# Edits to a nanobody against a DNA alkylation repair enzyme

The target is a DNA alkylation repair enzyme from Actinomycetes.

Target sequence, possibly one domain of the protein: MTNSTQEIQQDLEDLSGHTILAVNEKHGDDHSVNLTKLRAVAKQLKKNHPLALELWATGDSNARLLALLIARTKEFSATELDTMLRESRTPKVRDWLVNYHVKNPRTLSSCAGTGSGRWTRM

Starting nanobody, numbered sequentially rather than by an antibody scheme: QVQLVETGGGLVQAGGSLRLSCAASGSGSIVIAMGWFRQAPGKEREFVATINWYRGTTYYADSVKGRFTISRDNGKNMVYLQMHSLKPEDTAIYYCAAKVVDLGRGVALVLYWGQGTQVTVSS

The two are predicted to dock like this:
Amino acid sequence: MTNSTQEIQQDLEDLSGHTILAVNEKHGDDHSVNLTKLRAVAKQLKKNHPLALELWATGDSNARLLALLIARTKEFSATELDTMLRESRTPKVRDWLVNYHVKNPRTLSSCAGTGSGRWTRM
Amino acid sequence: QVQLVETGGGLVQAGGSLRLSCAASGSGSIVIAMGWFRQAPGKEREFVATINWYRGTTYYADSVKGRFTISRDNGKNMVYLQMHSLKPEDTAIYYCAAKVVDLGRGVALVLYWGQGTQVTVSS
Repeated sequence: MTNSTQEIQQDLEDLSGHTILAVNEKHGDDHSVNLTKLRAVAKQLKKNHPLALELWATGDSNARLLALLIARTKEFSATELDTMLRESRTPKVRDWLVNYHVKNPRTLSSCAGTGSGRWTRM
Repeated sequence: QVQLVETGGGLVQAGGSLRLSCAASGSGSIVIAMGWFRQAPGKEREFVATINWYRGTTYYADSVKGRFTISRDNGKNMVYLQMHSLKPEDTAIYYCAAKVVDLGRGVALVLYWGQGTQVTVSS
């Protein structure tokens, strides 16, 4: 049995009971409980840029926060970051987009062709 | 919520082949992995094969490596299990499973199961 196979099988088994119970017991969650849950989910998903883009496209704020945790900063184009900044409607989503990806040194090199080393203030 | 429907089970002679299909339907969910498990009479449900939806990576139980192939249909929530060189010990109810991000539950990872399809391999 490979580690990858065991991880997937374990994830499937772990989620069937615990996730349902956690959702049922914590409906109406406050901000800090949701973030802990989101980070745990992101850890299980690992970095996955195509999934991040799909999650972002849903428009759901929780899905967008998850997307920002699993996205690979180097795989964003400057145009994509610009579009996502304009689409960010809530402070938390915008703050995470900026702090995790827009201000990341790796994205600064990908934005060199835009004629500015500074990001437009939102 | 996601519903899973398996098709393709049946009776086949040892050495034969079958292809199982599973369709995932529903809204407000993004499939991230699908797979197959099986349960023989008097035994616990065991892992057979899975495929990661976005990476395309496949995983197999040792007992089926080289004989079974899992695949997906691009742009659809469909997964297939192609079974070759079937043996009597492959006789079981085969269950489709899907791991999804459920947007209606505050972005929770949820596991769904199908109702199963019988595969019987006669000697």

None of these binders has been made or tested, and all structures and binding effects are computed predictions.

## Design 1: I32->Y

The I32->Y variant's predicted grip on the target is far tighter than the starting nanobody's. In CDR1, I32 rests against target L51, whereas tyrosine reaches target L45 as well. The pose shifts, and in CDR3, L103 gains target A63 while V107 loses target L66. The larger aromatic side chain probably covers more of the hydrophobic surface formed by these helical leucines. This design becomes the template, the best sequence so far, on which further edits are made.

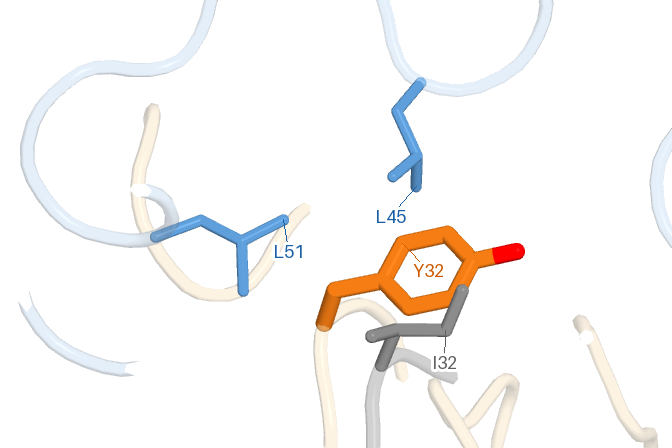
I32->Y is shown with the old side chain in gray, the new one in orange, and target L45 and L51 in blue. The close-ups each come from a single predicted structure, whose polar contacts are dashed; some don't hold up in repeat predictions, and the text doesn't count them.

## Design 2: V101->I, G104->R and A108->E

There is reason to expect that V101->I, G104->R and A108->E, all in CDR3, together make binding stronger. V101 touches only target L55, while I101, in a shifted pose, lies against target L45, L51, L55 and L66. A108 grazes target T19, whereas E108 forms a salt bridge with target K37. Position 104 has no lasting contact as either glycine or arginine. Broader hydrophobic packing and the new charge pair are both plausible causes, but this design cannot separate them. All three edits enter the template.

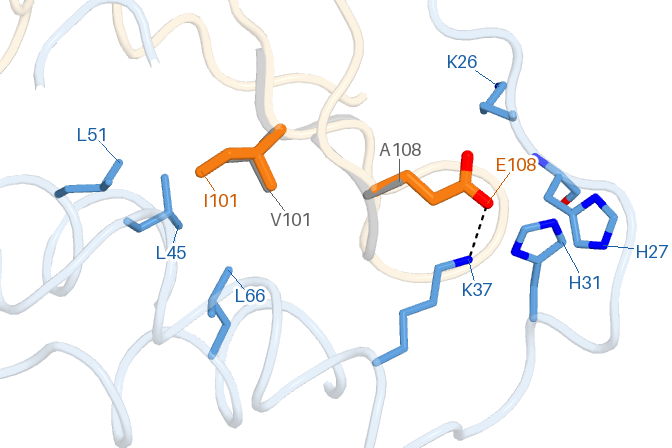
V101->I and A108->E are shown with target residues including K37, L45, L51 and L66.

## Design 3: D102->E

What D102->E is predicted to do, basically, is leave binding about as it was. Neither aspartate nor glutamate at this CDR3 position stays in touch with the target. The edit keeps the negative charge and adds one methylene, which presumably matters little in a side chain with no partner. The template keeps D102.

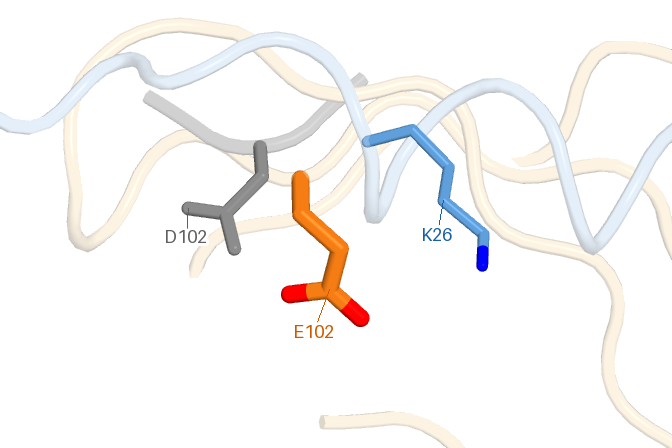
D102->E is shown with target K26.

## Design 4: R55->S

With R55->S, predicted binding goes down. In the template, R55 of CDR2 hydrogen-bonds to the backbone of target L45 and K47, where a helix runs into a loop. Serine holds no contact, and the pose shifts. Helix ends often expose carbonyl oxygens that suit arginine's hydrogen-bond donors, and serine is probably too short to reach them. R55 is retained.

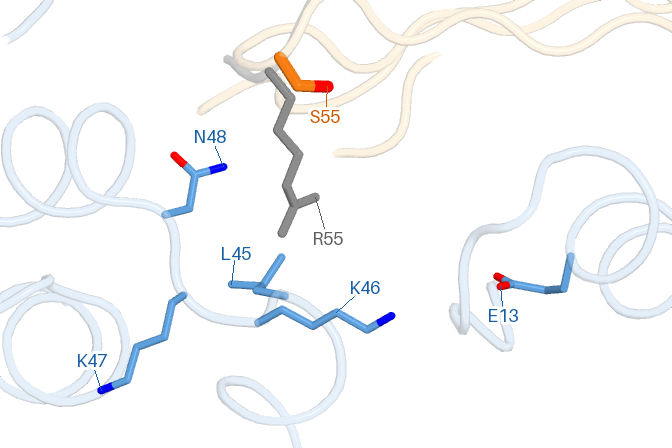
R55->S is shown with target residues including L45, K46, K47 and N48.

## Design 5: Y32->V

The Y32->V variant's modelled grip is looser than the template's. Tyrosine spans target L45 and L51, but valine keeps only L45. As the pose adjusts, binder I101 loses target L45, although binder V107 picks up target L66. Valine and the original isoleucine both fare worse than tyrosine, which suggests that a smaller, branched aliphatic side chain cannot bridge this patch. Y32 stays in the template.

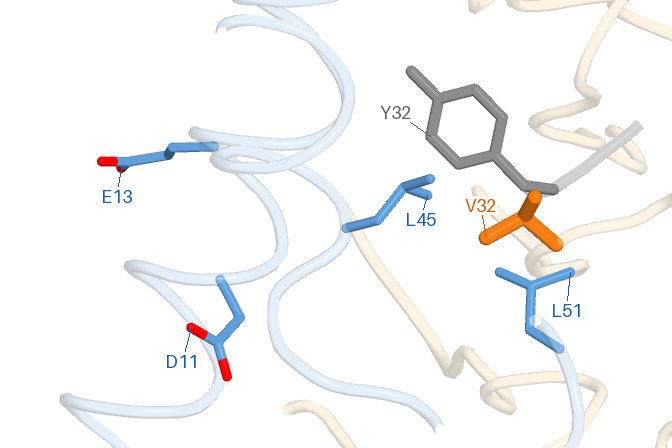
Y32->V is shown with target D11, E13, L45 and L51.

## Design 6: E108->W

There is reason to expect that E108->W makes binding weaker. The salt bridge to target K37 disappears, and tryptophan leans on target L12 instead. The binder also moves, separating its I101 from target L45. The new hydrophobic contact apparently does not make up for the lost charge pair and the disturbed packing. The template keeps E108.

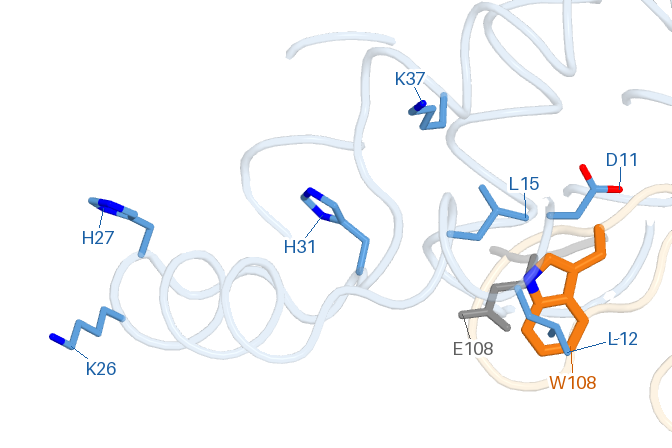
E108->W is shown with target residues including D11, L12, L15 and K37.

## Design 7: I101->R, R105->F and L111->F

What I101->R, R105->F and L111->F do together is sharply reduce predicted binding. The variant cannot be placed reliably on the target, so its contacts are unknown. In the template, I101 sits among target L45, L51, L55 and L66, while R105 and L111, also in CDR3, have no consistent partner. Putting a charge into that leucine cluster is the likeliest problem, though the other edits may contribute. None is carried forward.

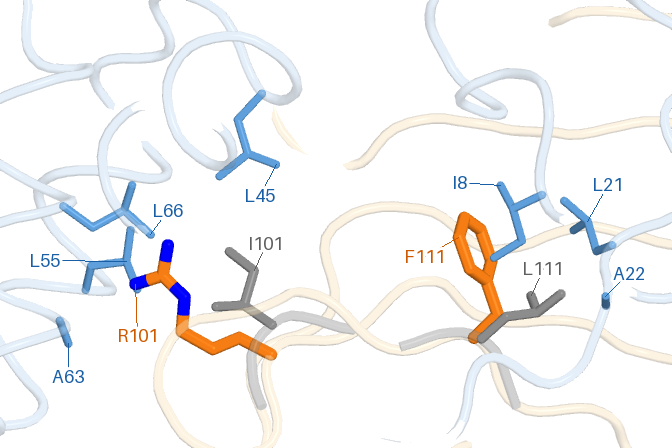
I101->R and L111->F are overlaid on the template's pose, with target residues including L45, L55, A63 and L66.

## Design 8: N52->D

What happens to predicted binding with N52->D is that it goes up. N52 in CDR2 only brushes target N48, and D52 has no persistent contact in the shifted pose, so the contacts do not explain the gain. An added negative charge might complement the target loop that carries K46 and K47, or help position CDR2, but both ideas are conjecture. D52 joins the template.

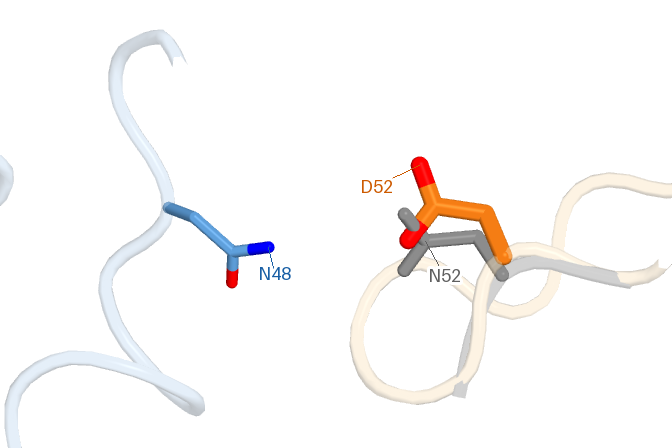
N52->D is shown with target N48, the earlier binder overlaid on the new pose.

## Design 9: E108->Y

The E108->Y variant's computed grip is much looser than the template's. Glutamate pairs with target K37, whereas the tyrosine variant has no dependable binding geometry. Like tryptophan, tyrosine replaces the negative charge with a bulky neutral ring. Both substitutions lower predicted binding on their own, which suggests that the charge pair matters, although poor accommodation of a ring could also contribute. E108 is retained.

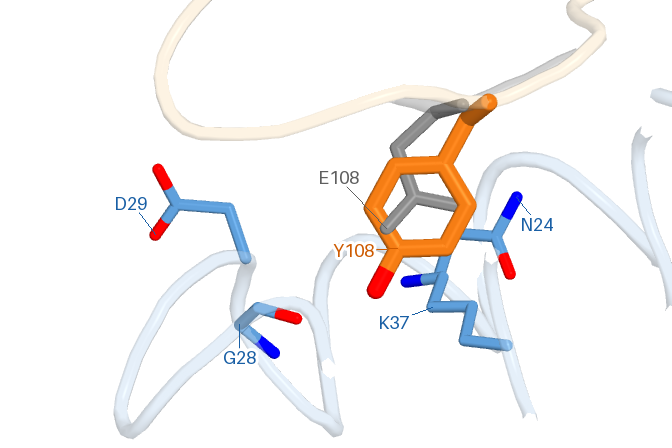
E108->Y is overlaid on the template's pose, with target N24, G28, D29 and K37.

## Design 10: I30->V, L103->S and G106->E

The combination of I30->V, L103->S and G106->E is expected to make binding weaker. In the template, I30 of CDR1 touches target L55, L103 covers target T58 and A63, and G106 skims target V33 and N62. The variant docks in a different way, with V30 on target D11 and L15, S103 on target L15, and E106 unengaged. Shrinking two hydrophobic side chains may loosen the original site, and glutamate may not fit where glycine does, but these effects cannot be told apart. The template is unchanged.

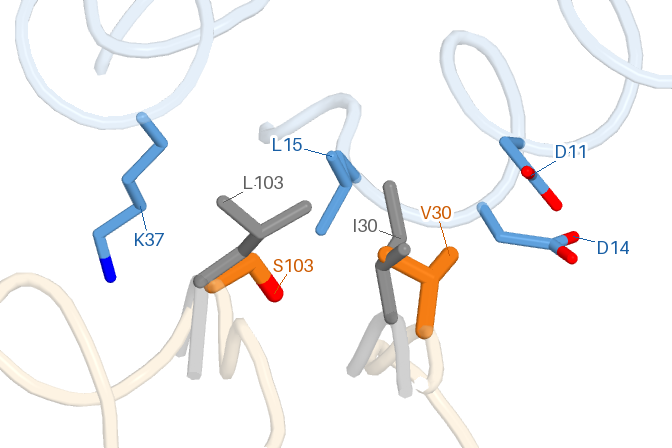
I30->V and L103->S are shown with target D11, D14, L15 and K37, the template overlaid on the new pose.

## Design 11: A33->T

In essence, A33->T reduces predicted binding. Neither residue at this CDR1 position keeps contact with the target, so direct interactions offer no explanation. The pose does shift, and the larger, beta-branched threonine may disturb the nanobody's own packing beside Y32. The template keeps A33.

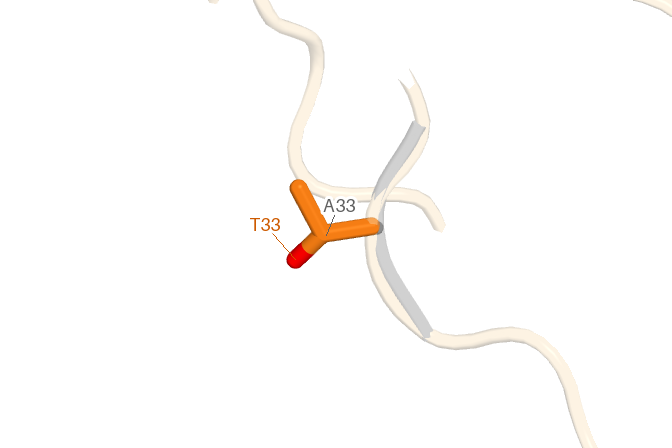
A33->T is shown with no target residue near enough to be drawn.

## Design 12: Y32->F, K99->I and I101->F

With Y32->F, K99->I and I101->F, computed binding goes down steeply. In the template, Y32 and I101 share target L45 and L51, while K99 in CDR3 has no regular partner on the target. No trustworthy pose emerges for the variant. A rigid ring at 101 may crowd the leucine cluster, but losing the hydroxyl at 32 or the charge at 99 could also matter. All three edits are dropped.

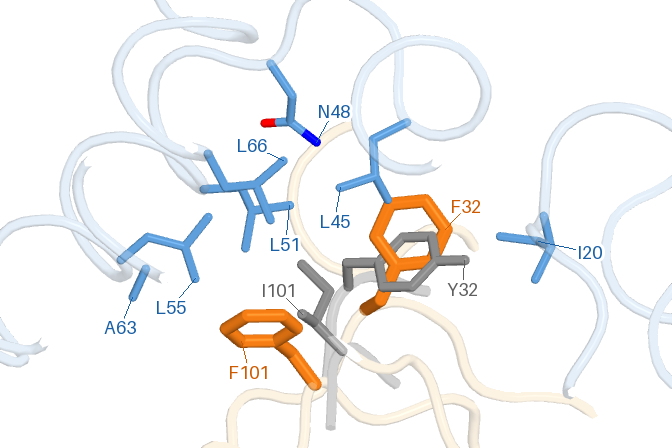
I101->F and Y32->F are shown with target residues including L45, L51, L55 and L66.

## Design 13: I30->L

The I30->L variant's predicted hold on the target is far looser than the template's. I30 lies against target L55, and with leucine the binder's placement becomes too uncertain to assign contacts. The two side chains match in size and are similarly hydrophobic, so the contact alone does not account for so large an effect. Isoleucine's particular shape may be needed to fit the target helix or to support CDR1. I30 is retained.

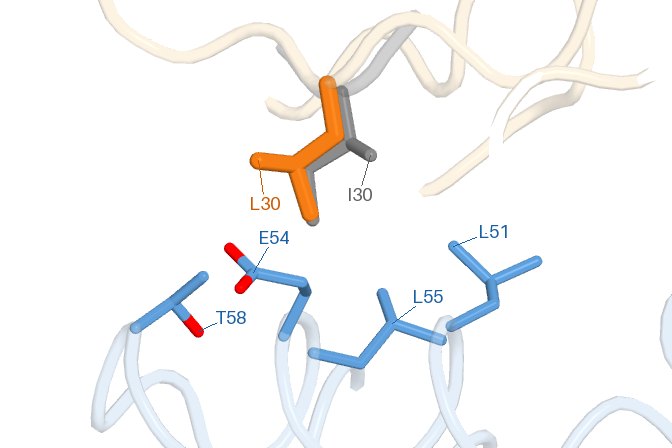
I30->L is overlaid on the template's pose, with target L51, E54, L55 and T58.

## Design 14: V107->E

There is reason to expect that V107->E makes binding much weaker. V107 in CDR3 nestles against target L38, V41 and N62, while the glutamate variant yields no well-defined complex. This patch is largely nonpolar, and burying a carboxylate there would probably strip away its water without adequate compensation. An acidic residue thus appears to suit binder position 108 but not its immediate neighbor. The template keeps V107.

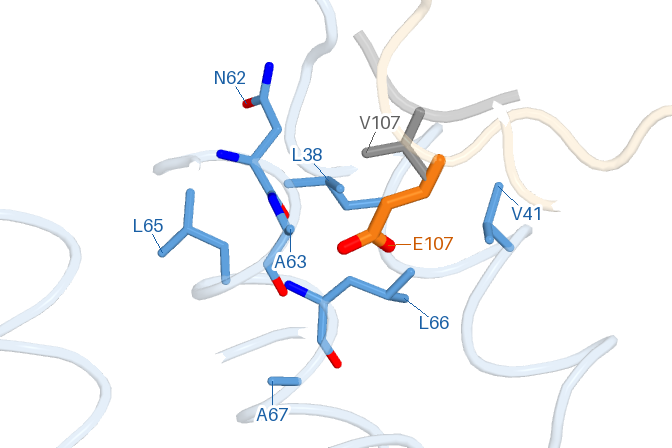
V107->E is overlaid on the template's pose, with target residues including L38, V41, N62 and L66.

## Design 15: Y54->F, R104->H and V110->M

What Y54->F, R104->H and V110->M do, basically, is leave predicted binding about where it was. In CDR2, F54 covers target P50, L51 and E54 just as tyrosine does, suggesting that the ring supplies most of this interaction. CDR3 positions 104 and 110 lack stable target contacts both before and after. Binder R105 gains a salt bridge with target D14, without an evident net benefit. The edits are not adopted.

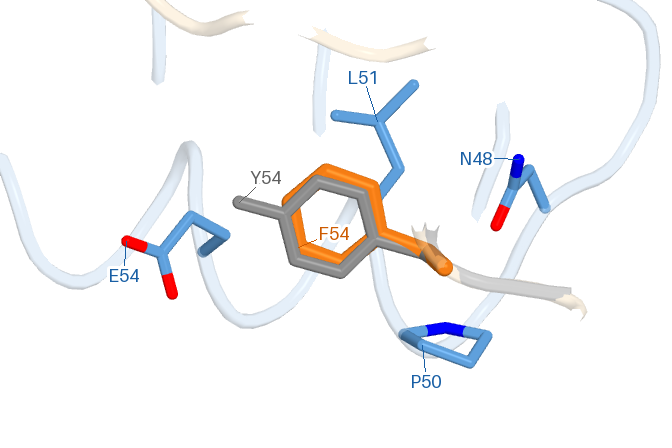
Y54->F is shown with target N48, P50, L51 and E54, the template overlaid on the new pose.

## Design 16: Y54->M, E108->F and L109->D

What happens to modelled binding with Y54->M, E108->F and L109->D is that it falls a long way. The edits remove the ring lying on target P50, L51 and E54, the charge paired with target K37, and the CDR3 leucine resting on target V41, Q44 and L45. The variant has no credible pose from which to read new contacts. A loss agrees with the other aromatic substitutions at 108, and aspartate seems ill suited to the mostly hydrophobic surface under 109, but no single edit can be blamed. The template stands.

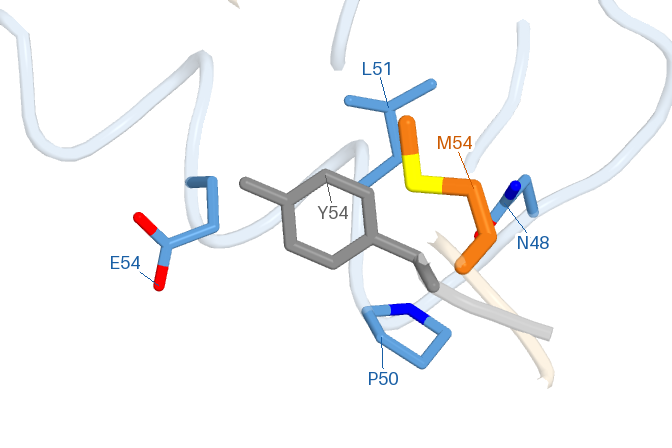
Y54->M is overlaid on the template's pose, with target N48, P50, L51 and E54.

## Design 17: Y32->F, Y54->F and V107->I

The variant carrying Y32->F, Y54->F and V107->I has a looser predicted grip than the template. F32 still meets target L45 and L51, and F54 still meets target P50, L51 and E54. I107 keeps target L38, V41 and N62 and adds A63 and L66, so lost contacts do not explain the decline. The pose shifts, perhaps because isoleucine needs more room or because a tyrosine hydroxyl has an indirect role. Y54->F appears tolerated in design 15, which points tentatively to the other two edits. None is kept.

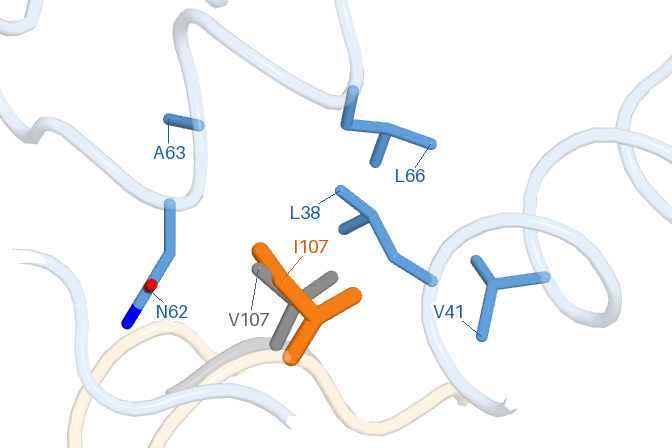
V107->I is shown with target L38, V41, N62, A63 and L66.

## Design 18: I101->L

I101->L is expected to make binding far weaker. Leucine keeps target L45, L55 and L66 but no longer reaches target L51. The pose shifts, and binder L103 comes away from target T58. Since size and hydrophobicity hardly change, the position of the side-chain branch probably governs how well this residue fits and how the adjoining stretch of CDR3 lies. The template keeps I101.

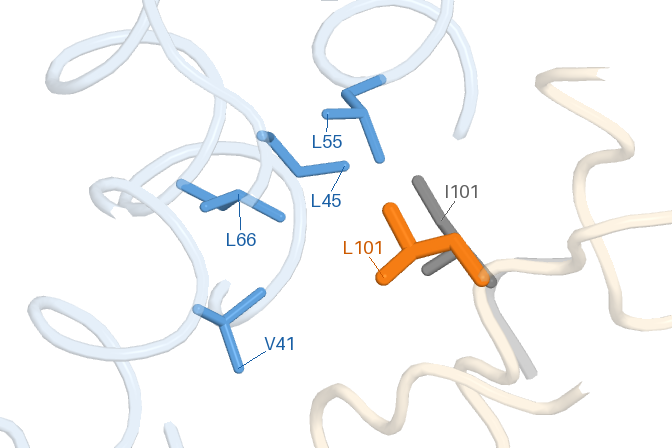
I101->L is shown with target V41, L45, L55 and L66, the template overlaid on the new pose.

## I32->Y, N52->D, V101->I, G104->R and A108->E combined

Design 8, which carries these five edits, is the best overall. Its predicted binding is far stronger than the starting nanobody's, and its interface is modelled with confidence.

Final sequence: QVQLVETGGGLVQAGGSLRLSCAASGSGSIVYAMGWFRQAPGKEREFVATIDWYRGTTYYADSVKGRFTISRDNGKNMVYLQMHSLKPEDTAIYYCAAKVIDLRRGVELVLYWGQGTQVTVSS

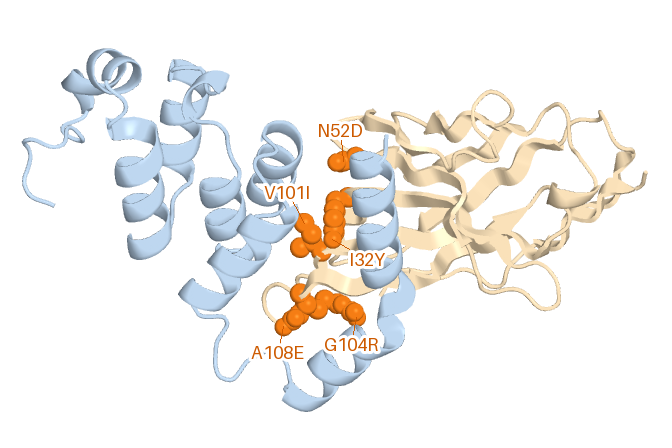
The whole complex is shown with the target in pale blue, the binder in pale orange, and side chains that differ from the start as orange spheres.

The predictions favor a binder that covers the target's hydrophobic helical surface with closely fitted side chains. At the center, they favor isoleucine at 101 against target L45, L51, L55 and L66, and tyrosine at 32 across target L45 and L51. Around these lie binder I30 on target L55, L103 on target T58 and A63, V107 on target L38, V41 and N62, and L109 on target V41, Q44 and L45. An aromatic ring at binder position 54 covers target P50, L51 and E54. Support for positions 54, 103 and 109 is less direct, since they change only alongside other edits.

Beside this nonpolar core, the predictions favor arginine at 55 to hydrogen-bond with the backbone of target L45 and K47, and glutamate at 108 to pair with target K37. They also prefer aspartate to asparagine at 52 and alanine to threonine at 33, for reasons the contacts leave open.

The changes they disfavor are charges on the hydrophobic patches, smaller side chains at binder positions 32 and 55, and aromatic residues at 108. Even leucine in place of isoleucine at 30 or 101 carries a large predicted cost, so a side chain there appears to need a matching shape as well as hydrophobic character.